The target is a response regulator from Mucilaginibacter, possibly a single domain of it.

Target sequence: MKNRILLIDDDKLTLSITSLILEKRGYVIKRHERVEGIYDAIEEFEPHLIILDARLPDGDGREVCRDIKLNTNLQHIQVIMCSGLMDIMESYNQQGPPDGVIPRPFDMDQFLNLIHNKLPLAA

Starting nanobody, numbered sequentially along the chain: EVQLAESGGGLVEPGGSLRLSCAASGRISSIRYMGWGRQAPGKQRELVATIFDEGITYYVDSVKGRFTISRDNAKNTVYLQMNSLKPEDTAVYYCNANAVLSDGNSSDSWGQGTQVTVSS

Predicted complex (target, then binder):
Amino acid sequence: MKNRILLIDDDKLTLSITSLILEKRGYVIKRHERVEGIYDAIEEFEPHLIILDARLPDGDGREVCRDIKLNTNLQHIQVIMCSGLMDIMESYNQQGPPDGVIPRPFDMDQFLNLIHNKLPLAA
Amino acid sequence: EVQLAESGGGLVEPGGSLRLSCAASGRISSIRYMGWGRQAPGKQRELVATIFDEGITYYVDSVKGRFTISRDNAKNTVYLQMNSLKPEDTAVYYCNANAVLSDGNSSDSWGQGTQVTVSS
């Protein structure tokens, strides 16, 4: 069983590069670029992990994180916030805080290690 | 409440080194991040370095390559190794911690500060 990761970021180049790197590591990737449609994507893809930017063109990803973590049907999904430092720090002070964070700019090895540590390997 | 005890400040010549320490205590269930801010005379406090529970680190650009943040999880203690110090690093350095308390509430606390002075 391969772990499924939903990437939510409005930067298409970053999404493409990150997807390629993660797919090489054996993850299944779905991309999404805005708040609109996130819950349909979650229902369809059933991710184990969401990597979520706080700043999306149509809303605040931290509110999406909060709503996921406060929803008893969705709270099992690991959520990593990947954003600027202050957005990251503020996300910990909300209800439904993220399961992990990585401030931008990030070191790729730190990023990959965080993902590995938040996901079980196929058993 | 979280209590933060800073140490390691002092007077040093340019190019010298100092190591700051900060121990967190209180009714702490877990620490989400610890770090350091600094405030020079007449300036606003700026974040210097942060280490998150996952070991992810952040540094302000002016200290990258010179400062290293690390943590001893067993002691709830964060360290800032400051090398190649410059007069512009002169400031009061404040420890910061964001923690989950034993009652489940979050705490975002700052220490009282320790003076670092870099002079020729």

All structures and binding effects described here are predicted by computation, and none has been measured.

What does p.Gly55Ser + p.Ser106Pro, in CDR2 and CDR3, do to the starting nanobody?

Prediction: The modelled interface improves, and this candidate becomes the template. Ser55 makes a backbone hydrogen bond to target Gln110, which glycine only grazes, while Pro106, like serine, just brushes target Tyr92. Binder Phe52 also gains packing on target Met89, and binder Glu54 a hydrogen bond to target Asn117. Neither edit can be credited alone.

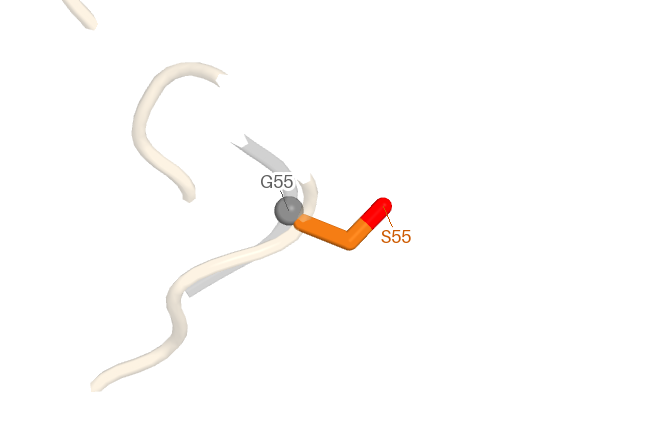
Close-up of p.Gly55Ser in the colours used throughout: old side chain gray, new one orange and target residues blue, though none is near enough to draw here. Dashes in these pictures mark polar contacts in a single prediction; the discussion ignores those that don't recur across predictions.

How does p.Phe52Leu + p.Asn96Met, in CDR2 and CDR3, compare with the template?

Prediction: It is strongly disfavored by the calculation. Phe52 spans target Leu85, Ile88, Met89, Tyr92, Val101 and Pro103, whereas the smaller leucine reaches only Val101 and Pro103. Binder Glu54 loses its contacts too. Met96 packing on target Met89, and new hydrogen bonds from binder Asp53 and Asp108, apparently cannot compensate.

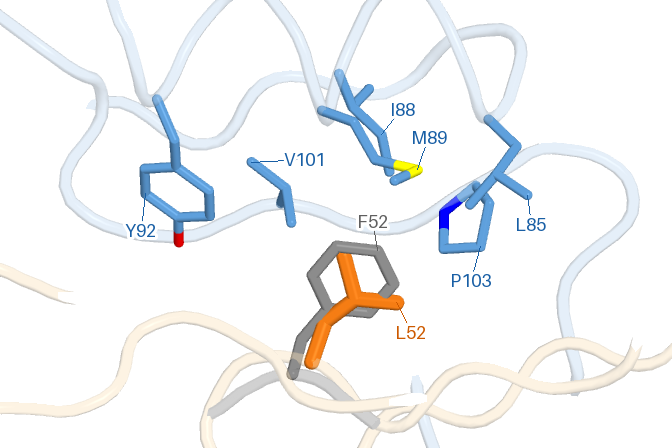
p.Phe52Leu beside target Leu85, Ile88, Met89, Tyr92, Val101 and Pro103.

What follows from p.Arg32Leu in CDR1?

Prediction: The edit is predicted to be highly damaging. Arginine rests against target Tyr92 and Pro97, leucine against Tyr92 alone. Over in CDR2, Thr57 loses its hydrogen bonds to target Gln110, suggesting that the effect spreads beyond the edited site.

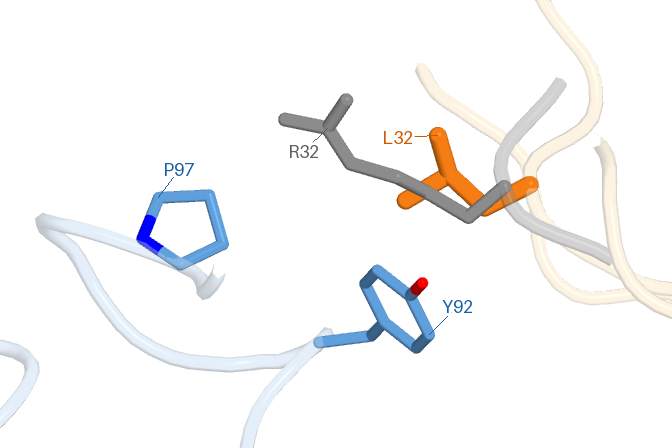
p.Arg32Leu with target Tyr92 and Pro97.

How does p.Asn98Ser in CDR3 fare?

Prediction: It is predicted to destabilize the complex. Both side chains hydrogen-bond to target Asn93, so the contacts do not explain the loss. Asparagine's reach and geometry may suit this partner better.

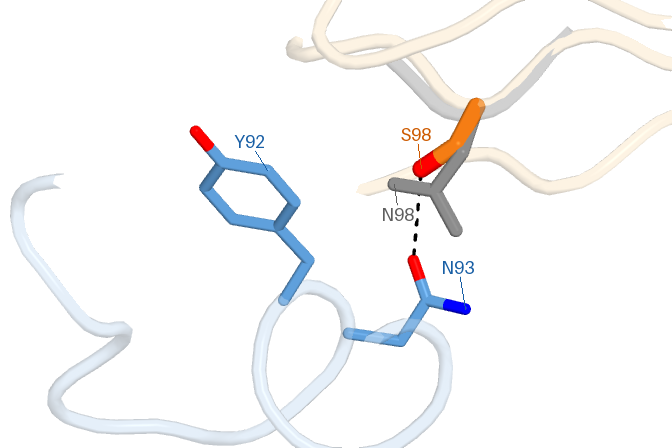
p.Asn98Ser near target Tyr92 and Asn93.

What happens with p.Glu54Leu + p.Ile56Tyr, both in CDR2?

Prediction: The modelled interface deteriorates sharply. Leu54 keeps target Leu114 but cannot make glutamate's hydrogen bond to Asn117. Tyr56 retains isoleucine's packing on target Ile102 and Gln110, trades Leu114 for Pro103, and hydrogen-bonds to the Phe111 backbone. The lost polar contact, the bulkier ring or both could be responsible.

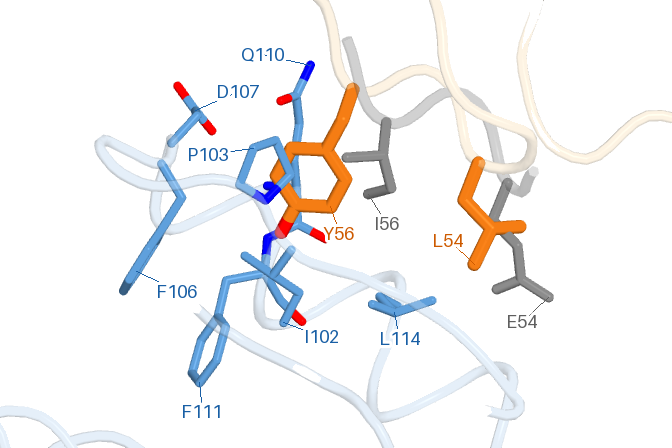
p.Glu54Leu + p.Ile56Tyr among target residues including Ile102, Pro103, Gln110, Phe111 and Leu114.

What is the effect of p.Glu54Asp in CDR2?

Prediction: It is predicted to be neutral, and the template stays. The shorter acid still packs on target Leu114 and hydrogen-bonds to Asn117, giving up packing on Asn117 while adding a salt bridge to Lys118. Either carboxylate seems to suit this polar part of the target helix.

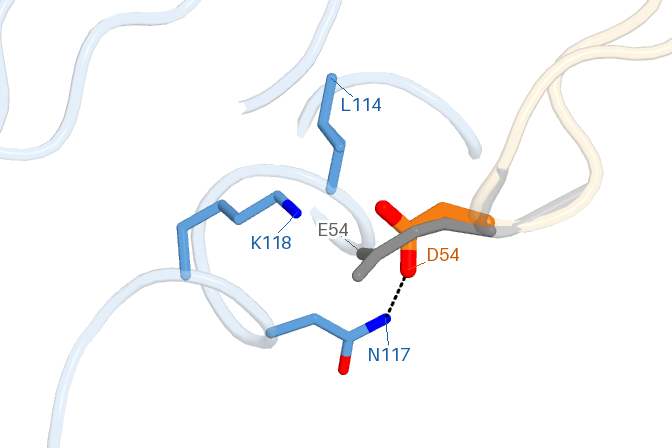
p.Glu54Asp with target Leu114, Asn117 and Lys118.

Where does p.Glu54Gly + p.Asn98Gln, in CDR2 and CDR3, stand?

Prediction: The calculation disfavors it. Lacking a side chain, Gly54 gives up target Leu114 and Asn117, and binder Ile56 slips off target Ile102. Gln98 preserves the hydrogen bond to target Asn93. The visible losses lie in CDR2, but the longer amide may also contribute.

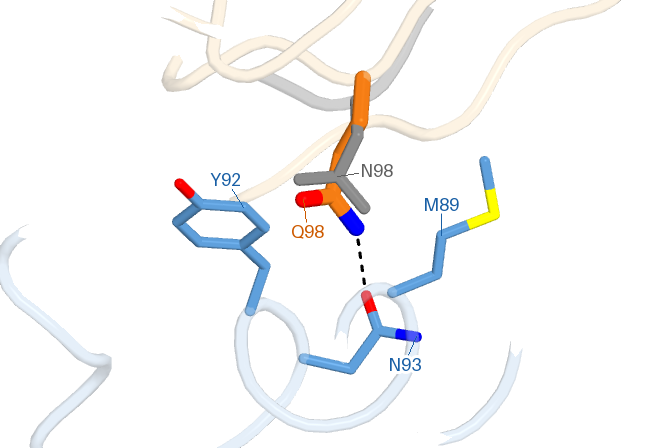
p.Asn98Gln near target Met89, Tyr92 and Asn93.

What comes of p.Arg32His + p.Ser102Tyr, in CDR1 and CDR3?

Prediction: The pair is predicted to be beneficial and is carried into the template. His32 keeps target Tyr92 but loses Pro97, and binder position 102 has no lasting target contact as serine or tyrosine. The contacts leave the gain unexplained, and neither edit is isolated. Since Leu32 also loses Pro97, that contact alone is unlikely to decide the outcome.

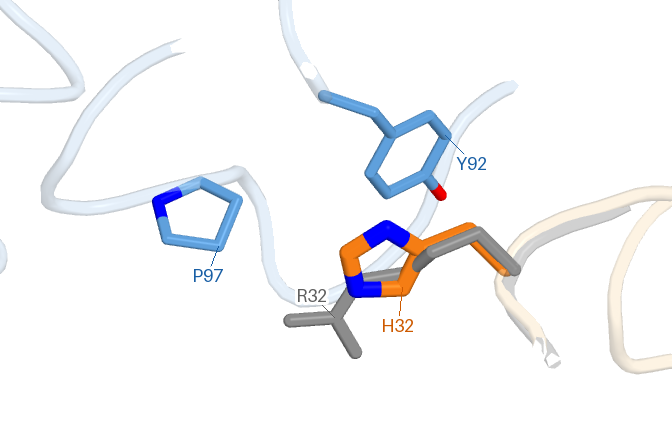
p.Arg32His with target Tyr92 and Pro97.

How does the complex respond to p.Thr50Tyr in CDR2?

Prediction: This edit is predicted to stabilize the complex, and it joins the template. Threonine scarcely reaches target Met89, whereas tyrosine packs against it. Methionine sits well against aromatic rings, so the larger side chain probably fills useful space beside this helix.

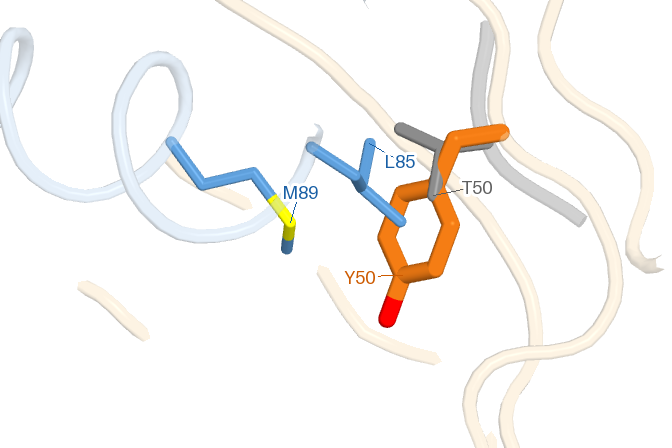
p.Thr50Tyr beside target Leu85 and Met89.

What does p.Phe52Glu in CDR2 bring?

Prediction: It is predicted to be severely deleterious. Phenylalanine covers target Leu85, Ile88, Tyr92, Val101 and Pro103, but with glutamate the model finds no reliable binding arrangement. Burying a charge on this largely nonpolar patch would be costly, which is a likely reason.

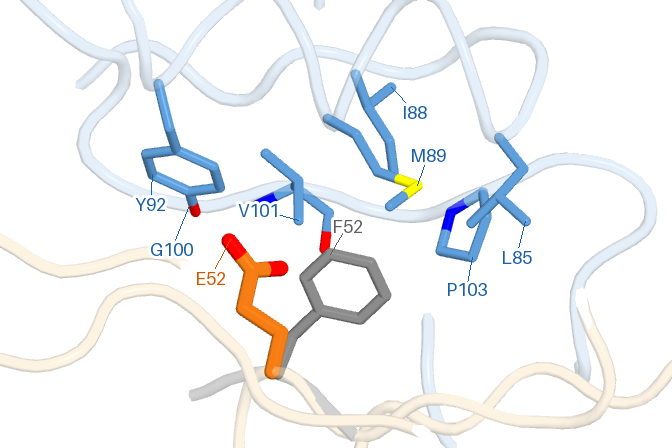
p.Phe52Glu, laid onto the template's pose, among target residues including Leu85, Ile88, Tyr92, Val101 and Pro103.

How does p.Phe52Trp + p.Pro106Arg, in CDR2 and CDR3, turn out?

Prediction: The modelled interface deteriorates greatly. Trp52 touches the same target residues as phenylalanine. Arg106 keeps proline's packing on target Asn93, adds Gln94, and hydrogen-bonds to the backbones of Tyr92 and Gln94, while binder Ser55 gains a backbone bond to target Gln110. These contacts do not account for the decline, which might reflect a crowded ring or a loop loosened without proline.

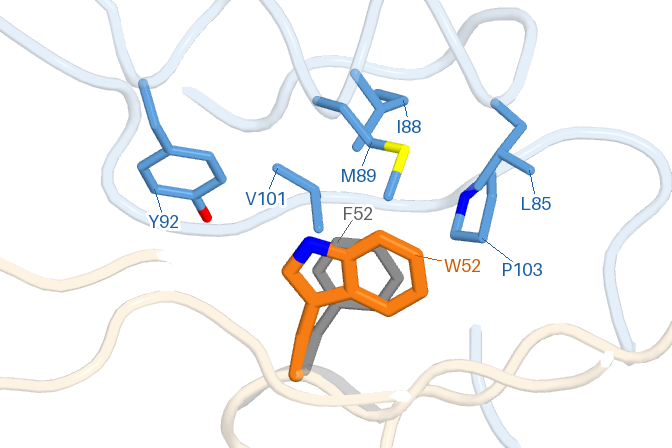
p.Phe52Trp beside target Leu85, Ile88, Met89, Tyr92, Val101 and Pro103.

What does p.Phe52Leu do by itself?

Prediction: It is predicted to be damaging. Of phenylalanine's target partners, leucine keeps only Pro103, and binder Ile56 loses target Leu114. Binder Tyr50 picks up target Leu85 and binder Asp53 hydrogen-bonds to target Tyr92, yet the candidate still falls behind. Hydrophobicity alone seems insufficient without the breadth of the ring.

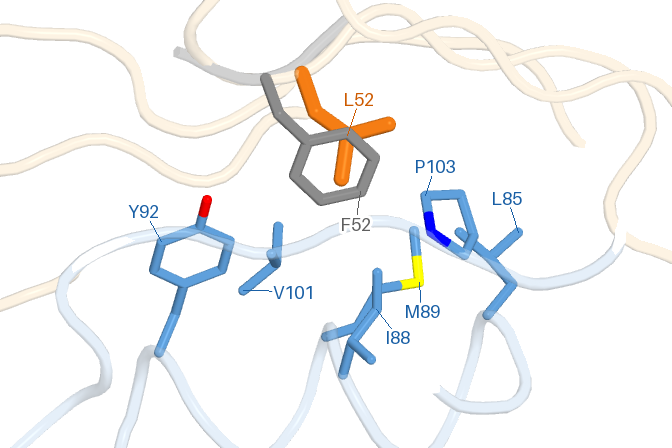
p.Phe52Leu with target Leu85, Ile88, Met89, Tyr92, Val101 and Pro103.

What results from p.Tyr50Phe + p.Phe52Tyr in CDR2?

Prediction: The calculation heavily disfavors the swap. Although only a hydroxyl changes places, the nanobody docks differently. Phe50 leaves target Met89 for Ile17, Leu20 and Ile21, while Tyr52 leaves the nonpolar patch to pack on Ile21 and hydrogen-bond to Arg25 and Asp109. The original patch may accommodate a hydroxyl poorly, though either edit could drive the move.

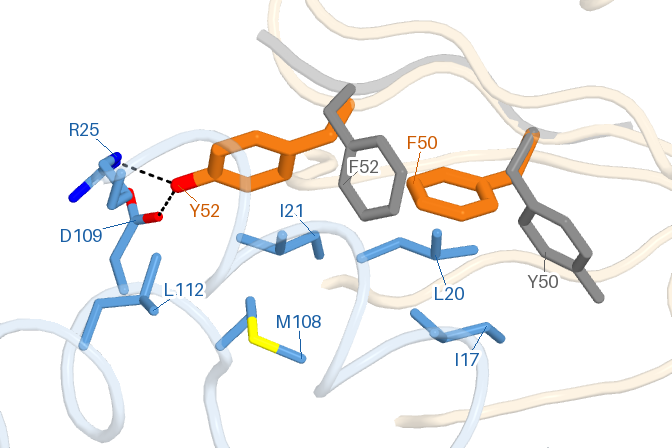
p.Tyr50Phe + p.Phe52Tyr, with the old binder laid onto the new pose, near target residues including Ile17, Leu20, Ile21, Arg25 and Asp109.

How does p.Ile56Leu + p.Asn96Leu, in CDR2 and CDR3, perform?

Prediction: The combination is predicted to be very deleterious. In the template, Ile56 nestles against target Ile102, Pro103, Gln110 and Leu114, and Asn96 skims Met89. The candidate has no dependable pose to compare. Isoleucine's branching may matter, or binder position 96 may resist a nonpolar replacement.

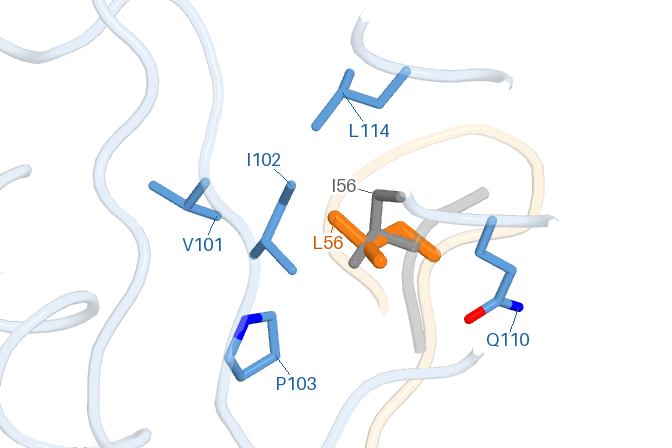
p.Ile56Leu among target Val101, Ile102, Pro103, Gln110 and Leu114.

What about p.Phe52Trp + p.Asp108Ile, in CDR2 and CDR3?

Prediction: It is predicted to destabilize the complex substantially. Trp52 again keeps phenylalanine's partners, and Ile108 only brushes target Asn93, where aspartate has no stable contact. The contacts offer no explanation. Tryptophan is shared with another strongly disfavored candidate, which casts suspicion on it without isolating its effect.

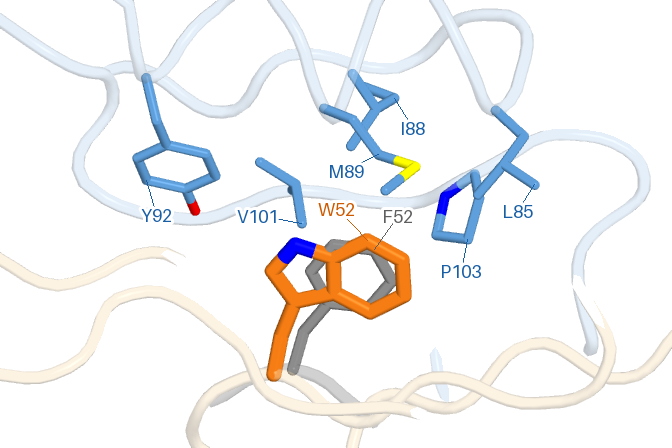
p.Phe52Trp with target Leu85, Ile88, Met89, Tyr92, Val101 and Pro103.

What is the outcome of p.Tyr33Ile + p.Asp108Leu, in CDR1 and CDR3?

Prediction: These edits are predicted to be highly damaging. Ile33 keeps tyrosine's target partners, Met89 and Tyr92, and Leu108 comes just within reach of Met89. However, binder Leu47, Phe52 and Ile56 lose target Met89, Tyr92 and Pro103, respectively. The ring at 33 may brace the surrounding packing, or Asp108 may help shape CDR3.

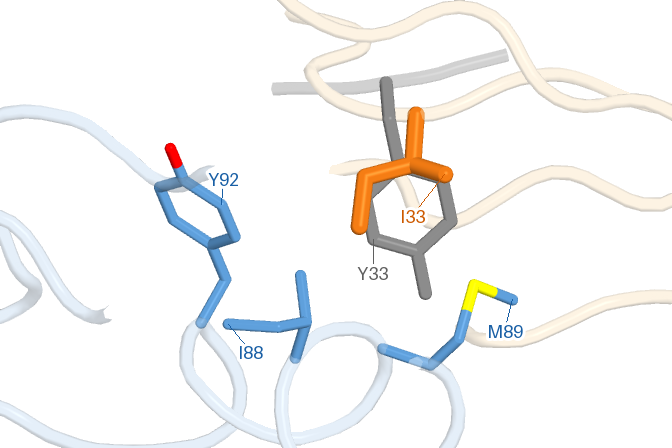
p.Tyr33Ile beside target Ile88, Met89 and Tyr92.

The best design overall carries p.Arg32His + p.Thr50Tyr + p.Gly55Ser + p.Ser102Tyr + p.Ser106Pro. The calculation favors it far above the starting nanobody and models its interface with confidence.

Final sequence: EVQLAESGGGLVEPGGSLRLSCAASGRISSIHYMGWGRQAPGKQRELVAYIFDESITYYVDSVKGRFTISRDNAKNTVYLQMNSLKPEDTAVYYCNANAVLYDGNPSDSWGQGTQVTVSS

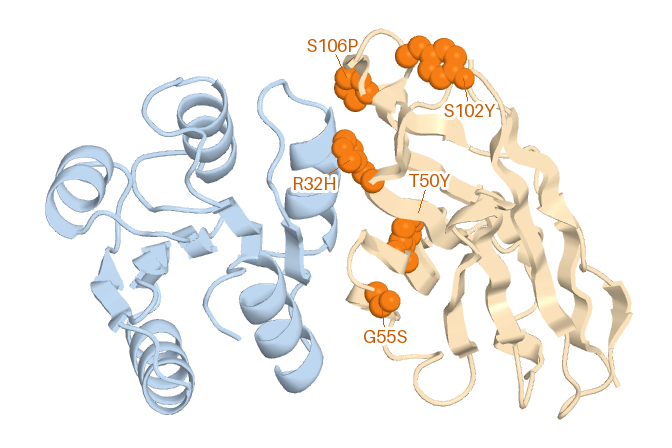
The whole final complex, with the target pale blue, the binder pale orange and side chains that differ from the start as orange spheres.

For this target, the predictions favor a nonpolar, largely aromatic core. Binder Phe52 is central, spanning target Leu85, Ile88, Tyr92, Val101 and Pro103. Around it, binder His32, Tyr33, framework Leu47, Tyr50 and Tyr58 cover the helical face bearing target Leu85, Met89 and Tyr92, with tyrosine preferred to threonine at 50. Binder Ile56 extends the packing to target Ile102 and Leu114.

At the edges, the predictions favor polar partners: glutamate or aspartate at binder position 54 for target Asn117, Thr57 for target Gln110, and Asn98 for target Asn93, which binder Pro106 also touches. They argue against leucine or glutamate at 52, leucine at 32 and serine at 98. Other rings at 52, replacements for Tyr33 or Ile56, loss of the acid at 54, and nonpolar residues at 96 or 108 are disfavored only in combinations, so those cautions are less certain. Extra contacts alone do not ensure better predicted binding.